# Nanobody mutations against a DnaA C-terminal domain-containing protein

The target is the chromosomal replication initiator DnaA C-terminal domain-containing protein from the Cyanobacteriota/Melainabacteria group.

Target sequence: MQYSGRWYDADPRVSLAVSCLEKASPLTQRRLARAIIKKAKAMDVNAKDHHIGFFRRWYDESRALSLAMEYFRVSPPLLQRAIAEYLIAKLVNK

Starting nanobody (both chains are numbered sequentially): QVQLVESGGGLVQPGRSLRLSCAASGYTLSNELVAWYRQAPGKQRELVASIYSTGRELYADSVKGRFTISRDNGKNTVYLQMNSLKPEDTAVYYCNVLMGDYWGQGTQVTVSS

Here is the predicted structure of the unmutated complex.
């Protein structure tokens, strides 16, 4: 199996983007989460707020971040790649 | 305010080429992800191509090998070179800064004999 459990590990650029987002400050995470949600909605991506109150994943501590990650996960592959490159550009010093 | 202006659309025969331009004023595009979208009648808007500050380019499978996105930072402009045009490429083409609020007005591309 190419994947071992986390949805974002299937694509190296998506995995890097998520790793960088995990390390960012809470303020930065919220700003980028809102941008992800806004863009995904503009592209007619549909995601459910499945915030179930069980905190297992690093992003489950924030409703905005949790919702953004759900939008990211269910986005079409080309949009996922675009979101990943946006996050890398915003989070990685050049 | 930020203004995005698409241009370069038109009516062309199949197999011909067009170059679309996305010029920005009031904002610098060089550090942004810029993308071209298209929307055909009765269809959802789809992402066609994107270019990043790093120069990385992404393309929809339907246009890969025929379309090329590029950036001229000196003119604050992003281009979409569309070669080997097909009737299926007929749409209104839009540019936008991905993850931002900037939208162009669109430019019509019609590929027909």
């Amino acid at each position: 199996m190419q994947y071992s459990g986390r949805w974002y590990d299937a694509d190296p650029r998506v995995s890097l983007a998520v790793s960088c987002l995990e390390k960012a400050s809470p303020l930065t995470q919220r700003r980028l989460a809102r941008a992800i949600i806004k863009k995904a909605k503009a592209m007619d991506v549909n995601a459910k707020d499945h915030h179930i109150g069980f905190f297992r994943r690093w992003y489950d501590e924030s409703r905005a971040l949790s919702l953004a990650m759900e939008y990211f996960r269910v986005s079409p592959p080309l949009l996922q790649r675009a979101i990943a490159e946006y996050l890398i550009a915003k989070l990685v010093n050049k | 305010q930020v203004q995005l202006v698409e241009s370069g659309g038109g009516l062309v025969q199949p197999g011909r080429s067009l170059r679309l331009s996305c010029a920005a004023s009031g904002y610098t595009l060089s550090n942004e992800l810029v993308a071209w979208y298209r929307q055909a009648p009765g269809k959802q808007r789809e992402l066609v191509a994107s270019i990043y500050s790093t120069g990385r380019e992404l393309y929809a499978d339907s246009v890969k090998g025929r379309f090329t996105i590029s950036r001229d930072n000196g003119k604050n402009t992003v281009y979409l070179q569309m070669n080997s045009l097909k009737p299926e490429d007929t749409a209104v083409y839009y540019c936008n800064v991905l993850m931002g609020d900037y939208w162009g007005q669109g430019t019509q591309v019609t590929v027909s004999s």

All structures and outcomes here are computed predictions, not experimental measurements.

## The nanobody's CDR loops

In trial 1, the L98T/M99Y variant is predicted to bind the target worse than the starting design. Both mutations lie in CDR3. Neither design has a reliable binding pose, so contacts cannot explain the difference.

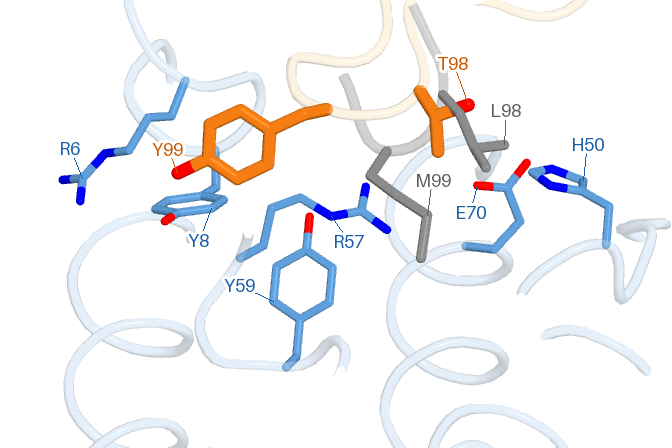
L98T/M99Y near target Tyr8, Arg57 and Tyr59, with the designs superposed, old side chains gray, new ones orange and target residues blue. Only one of the repeated predictions is pictured each time, with dashes for its possible hydrogen bonds; the text counts only contacts that most of the models share.

Trial 2 swaps in S53E/L98Y, and the nanobody ends up a weaker predicted binder. With an acid added to CDR2 and a phenol ring to CDR3, its placement on the target remains uncertain.

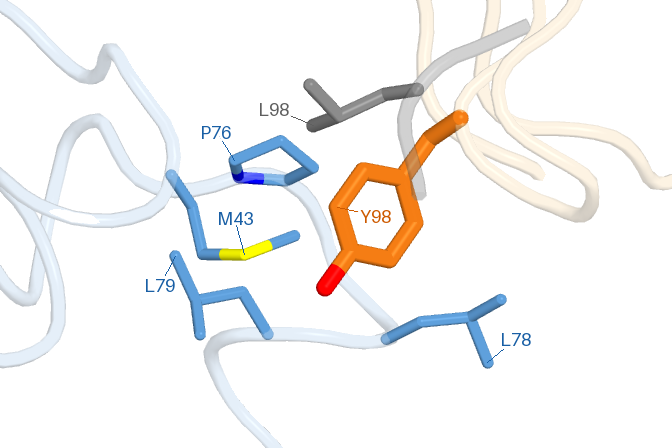
L98Y near target Met43, Leu78 and Leu79, with the designs superposed.

The R56F/N96S variant of trial 3 is expected to bind less tightly than the starting design. It removes a positive charge from CDR2 and shortens a polar CDR3 side chain, again without a dependable pose to interpret.

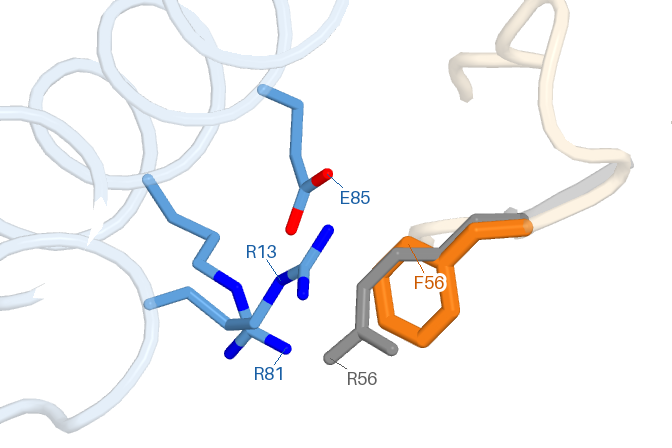
R56F near target Arg13, Arg81 and Glu85.

In trial 4, the L33E/E57P/L98F variant is predicted to bind better, and it becomes the best design so far. A credible pose now appears. Phe98 in CDR3 packs against target Lys39, Leu79, Ala82, Ile83 and Tyr86 and forms a backbone hydrogen bond to Lys39. Glu33 in CDR1 grazes target Glu85 and Tyr86, while Pro57 in CDR2 makes no lasting contact. An aromatic ring suits this largely nonpolar patch, although the gain belongs to the three mutations together.

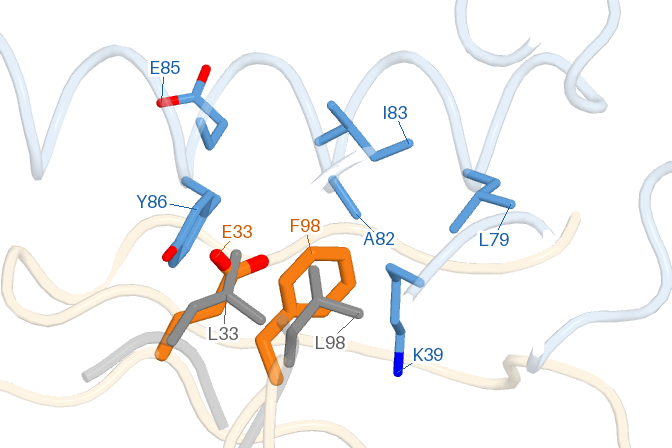
L98F and L33E with target Lys39, Leu79, Ala82, Ile83, Glu85 and Tyr86.

## CDR2 and CDR3 along the target helices

Trial 5 introduces Y52E/L58F, giving a much weaker predicted binder. In CDR2, Tyr52 had rested against target Glu85, and Leu58 against target Leu78, Arg81 and Ala82. The variant has no reliable pose. An acid directly against Glu85 or a ring too bulky for the leucine's site could be responsible.

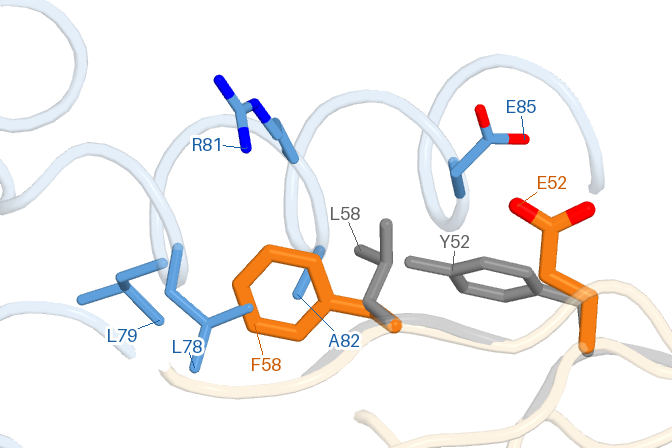
Y52E/L58F overlaid near target Leu78, Arg81, Ala82 and Glu85.

The F98I/D101Y variant of trial 6 is expected to bind far less tightly than the best design so far. It replaces both the Phe98 ring and the CDR3 aspartate that forms a salt bridge with target Lys38. The pose becomes uncertain, perhaps because the loop gives up nonpolar packing and charge pairing at once.

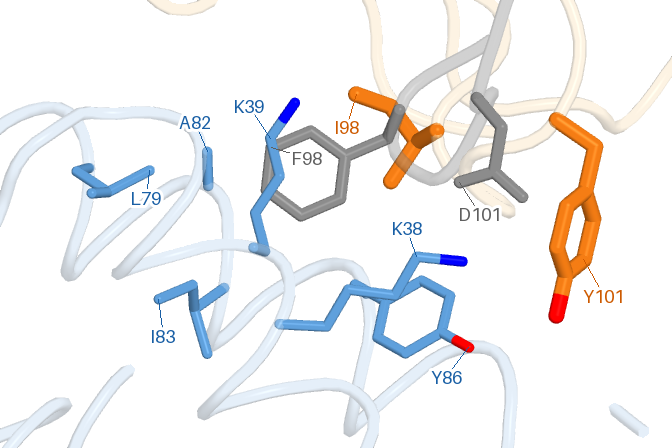
F98I/D101Y overlaid near target Lys38, Lys39, Ile83 and Tyr86.

In trial 7, the Y52T/Y59G variant is predicted to bind far better, and both CDR2 mutations are carried forward. Thr52 still packs against target Glu85, and Gly59, like the tyrosine before it, only brushes target Leu78. The new contacts arise elsewhere: the binder's Glu33 hydrogen-bonds to the backbone of target Tyr86, and its framework Leu47 meets target Leu79. Removing two large rings may let the nanobody settle more snugly against the helix.

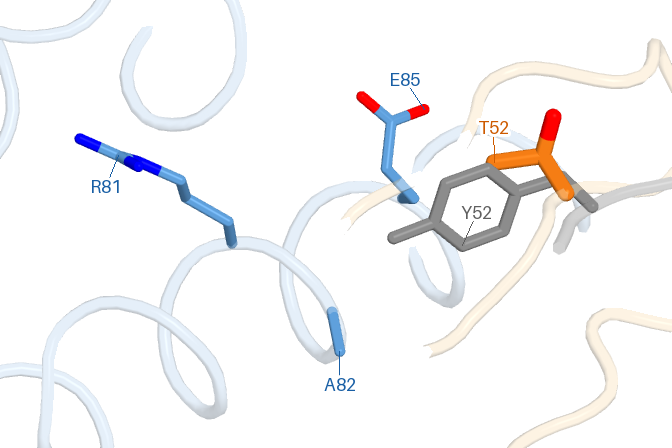
Y52T with target Arg81, Ala82 and Glu85.

Swap in T52P/L58I, as trial 8 does, and predicted binding stays about the same, so neither mutation is kept. Pro52 maintains the packing on target Glu85. Ile58 covers target Arg81 and Ala82, as leucine did, and also reaches Leu78, while the binder's Arg56 loses its salt bridge with Glu85. Compact replacements appear to be tolerated at these two positions.

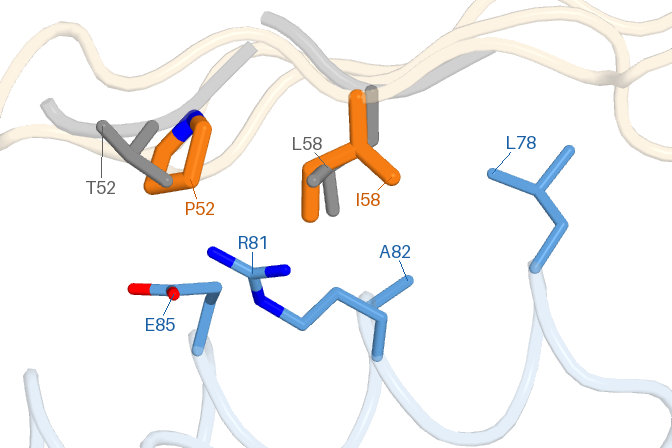
T52P/L58I with target Leu78, Arg81, Ala82 and Glu85.

The R56K/D101T variant of trial 9 is expected to bind far less tightly than the best design so far. Arg56 had paired with target Glu85 and packed against target Arg13 despite their shared charge. Lys56 keeps neither contact and lies near the positive target Arg81. Thr101 gives up the salt bridge to target Lys38 and only skims Lys39. Losing two charge pairs plausibly explains the drop.

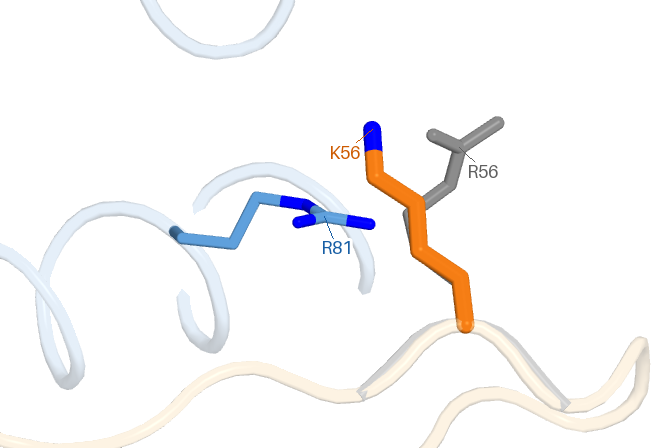
R56K near target Arg81, with the designs superposed.

In trial 10, the L58F/F98A variant is predicted to bind far worse. No reliable pose remains. Alanine is too small to fill the target patch that Phe98 covers, and phenylalanine may crowd target Arg81 and Ala82 where Leu58 had fitted.

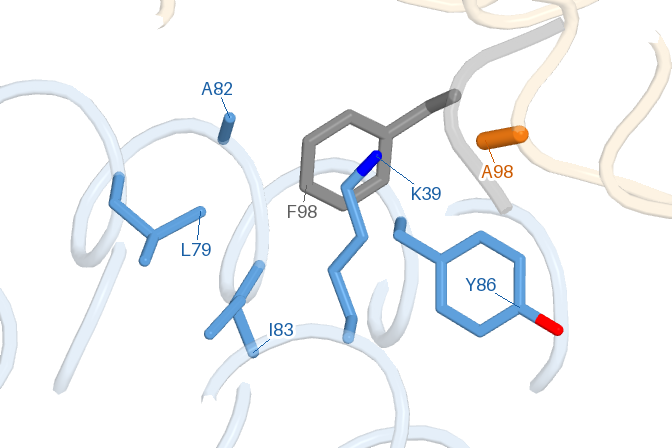
F98A overlaid near target Lys39, Leu79, Ala82, Ile83 and Tyr86.

## CDR1 and the loops around it

Trial 11 swaps in E33L/G59S, and predicted binding is about level with the best design so far, which stays in place. Glu33 had packed on target Ala82 and hydrogen-bonded to the Tyr86 backbone, whereas Leu33 packs on Glu85 and Tyr86. Ser59 remains in marginal contact with target Leu78. Nonpolar packing may compensate for the missing hydrogen bond.

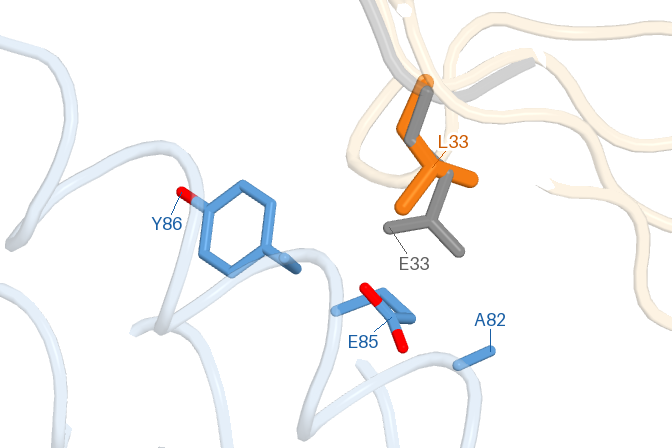
E33L with target Ala82, Glu85 and Tyr86.

The T52Y/L58D/D101Y variant of trial 12 is expected to bind far less tightly. The nanobody adopts a different pose, in which Tyr52 and Asp58 leave target Glu85, Arg81 and Ala82 and merely graze Lys90. Tyr101 trades the salt bridge with target Lys38 for packing on Met43, Leu78, Leu79 and Ala82. These new nonpolar contacts apparently cannot replace the original arrangement.

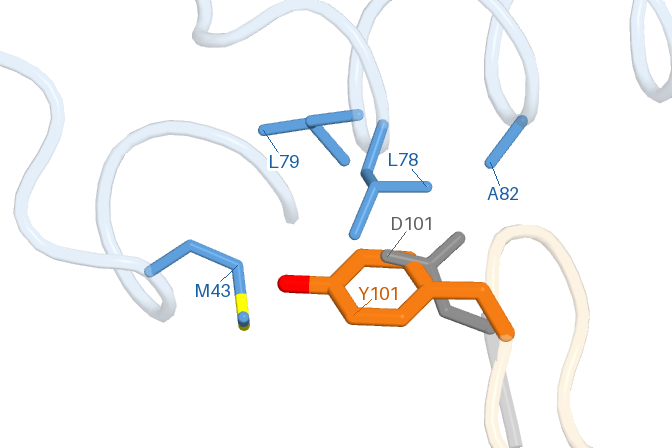
D101Y near target Met43, Leu78, Leu79 and Ala82, with the designs superposed.

In trial 13, the L58A/D101Q variant is predicted to bind far worse. The pose changes here too, with Ala58 lying against target Pro26 and Leu27 instead of Arg81 and Ala82, and Gln101 holding no steady contact. Alanine offers less surface than leucine, and neutral glutamine cannot form a salt bridge with target Lys38, so two supports are probably weakened together.

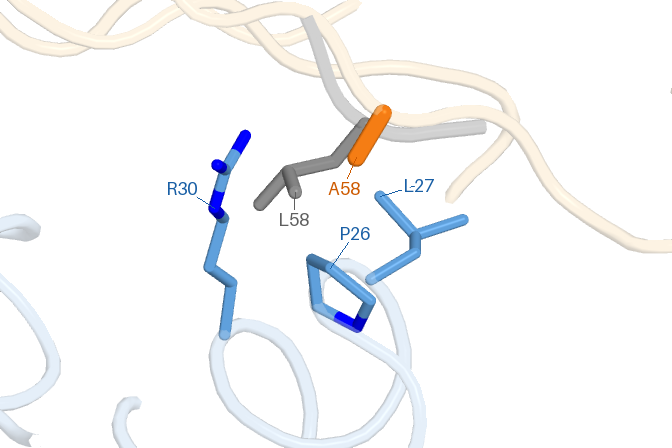
L58A near target Pro26, Leu27 and Arg30, with the designs superposed.

With R56K/L58K in trial 14, the nanobody ends up a much weaker predicted binder. It no longer has a dependable pose. Lysine lacks the flat guanidinium group with which Arg56 can lie against target Arg13, and Lys58 would put a positive charge where leucine had packed on target Arg81 and Ala82.

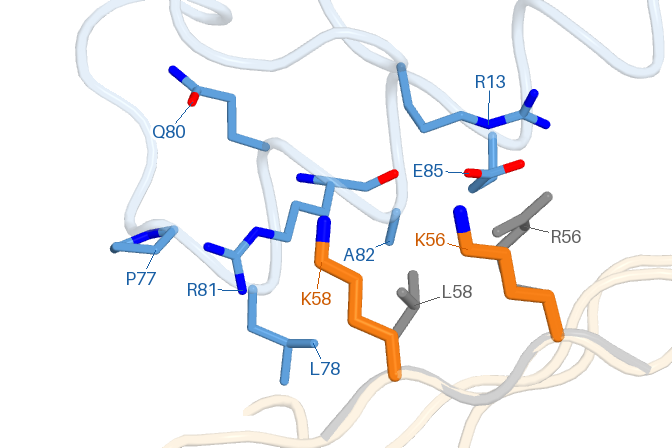
R56K/L58K overlaid near target Arg13, Leu78, Arg81 and Glu85.

## The contacts around target Glu85 and Tyr86

The F98L/M99T variant of trial 15 is expected to bind far less tightly than the best design so far. Met99 had packed beside Phe98, against target Ala35, Lys39 and Tyr86. The nanobody now docks differently, with Leu98 on target Arg30 and Ala64 and a backbone hydrogen bond to Arg34, and Thr99 on target Arg63, Ala64 and Leu67. The smaller pair may offer too little nonpolar surface to hold CDR3 at its former site.

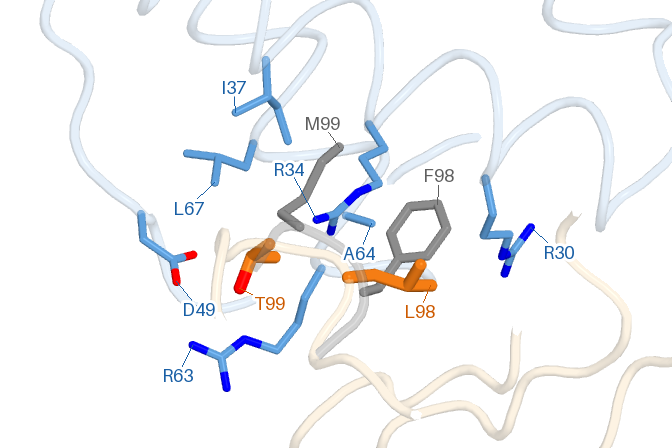
F98L/M99T near target Arg30, Arg34, Arg63, Ala64 and Leu67, with the designs superposed.

In trial 16, the E33L/F98L variant is predicted to bind worse. Leu98 retains the backbone hydrogen bond to target Lys39 and packs on Lys39, Ala82 and Tyr86, but misses Leu79 and Ile83. Leu33 rests on target Glu85 and lacks the hydrogen bond to Tyr86. Because E33L was tolerated alongside G59S, the reduced reach at position 98 is the likelier cause.

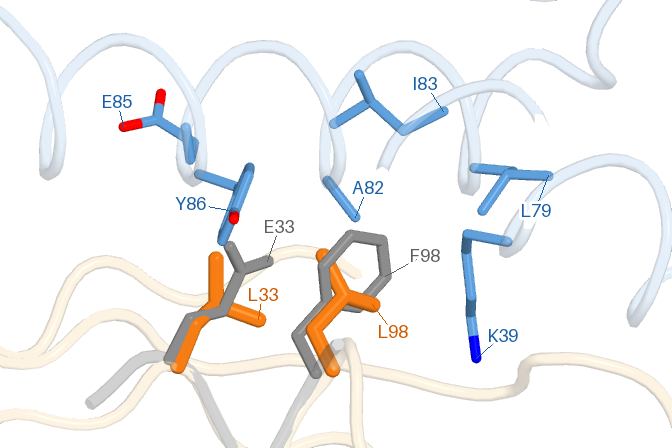
E33L/F98L with target Lys39, Leu79, Ala82, Ile83, Glu85 and Tyr86.

Swap in T52S/T54D for trial 17 and the nanobody ends up a stronger predicted binder, making this the best design so far. Ser52 keeps the packing on target Glu85. Thr54, also in CDR2, had no steady contact, whereas Asp54 sits near the like-charged Glu85, and the binder's Arg56 loses its salt bridge to that residue. Elsewhere, the binder's Glu33 gains packing on target Tyr86 and its Leu58 on target Leu78. This may reflect a closer fit, but the charge changes do not explain the improvement.

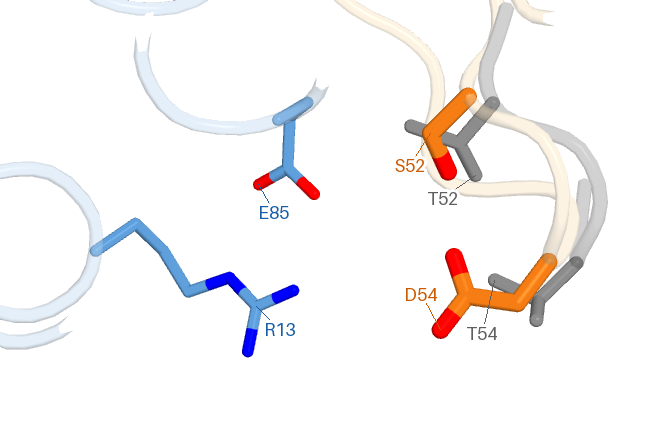
T52S/T54D with target Arg13 and Glu85.

The S52L/D54W/L58W variant of trial 18 is expected to bind far less tightly than the best design so far. All three CDR2 side chains grow, and the pose becomes unreliable. The added bulk may not fit against the target helix bearing Leu78, Arg81, Ala82 and Glu85.

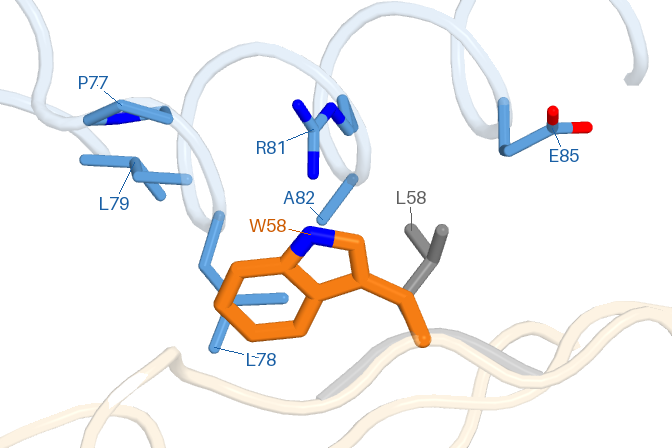
L58W overlaid near target Leu78, Arg81, Ala82 and Glu85.

In trial 19, the R56V/F98L variant is predicted to bind far worse. It has no dependable pose. Valine is probably too short to reproduce the packing of Arg56 on target Arg13, and leucine again replaces the ring that reaches target Leu79 and Ile83.

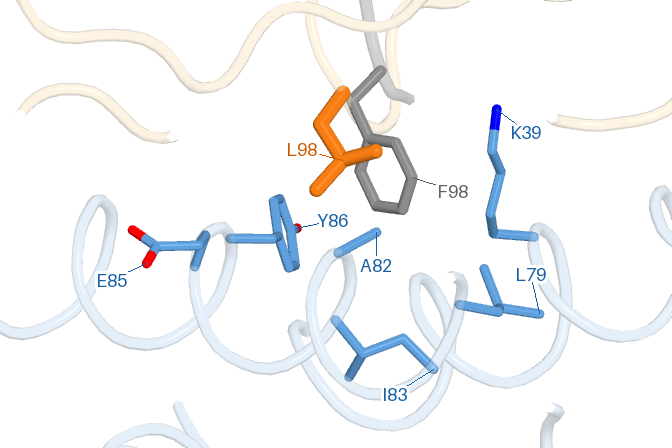
F98L with target Lys39, Leu79, Ala82, Ile83 and Tyr86.

## The interface as a whole

The best design overall comes from trial 17 and carries L33E/Y52S/T54D/E57P/Y59G/L98F. It is predicted to bind far better than the starting nanobody, with a confidently modelled interface.

Final sequence: QVQLVESGGGLVQPGRSLRLSCAASGYTLSNEEVAWYRQAPGKQRELVASISSDGRPLGADSVKGRFTISRDNGKNTVYLQMNSLKPEDTAVYYCNVFMGDYWGQGTQVTVSS

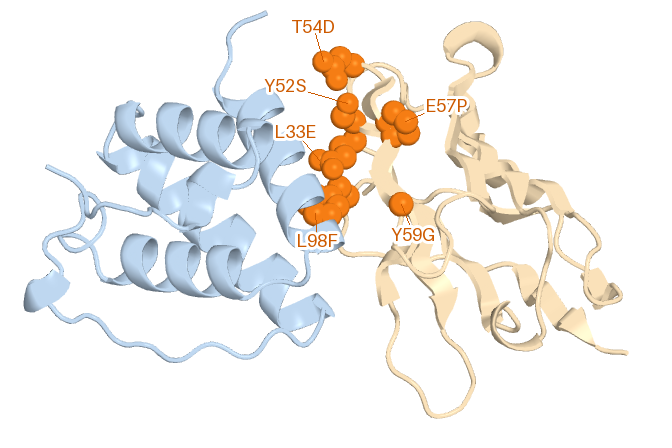
The final complex, with the target pale blue, the nanobody pale orange and side chains that differ from the start shown as orange spheres.

The predictions favor a CDR3 that combines nonpolar packing with a charge pair. Phe98 spans target Lys39, Leu79, Ala82, Ile83 and Tyr86, Met99 extends the packing to target Ala35, and Asp101 pairs with target Lys38. Every variant that shrinks Phe98 or removes the Asp101 charge fares worse, although each also carries other mutations.

In CDR2, the predictions favor a medium-sized aliphatic residue, leucine or isoleucine, at position 58 against target Leu78, Arg81 and Ala82. They also favor a compact residue at 52 against target Glu85, a small one at 59, and arginine at 56 beside target Arg13. Asp54 is accommodated despite the nearby target acid, and the salt bridge from Arg56 to target Glu85 appears dispensable. In CDR1, position 33 seems to accept glutamate or leucine near target Tyr86. The framework completes the interface: Tyr37 hydrogen-bonds to target Lys39 and packs on Met43, Gln44 hydrogen-bonds to target Asp44, and Leu47 covers target Leu78 and Leu79.

On these predictions, the changes to avoid are aromatic, charged or very small residues at 58, added bulk across CDR2, replacement of Arg56, a smaller side chain at 98, and loss of the acid facing target Lys38.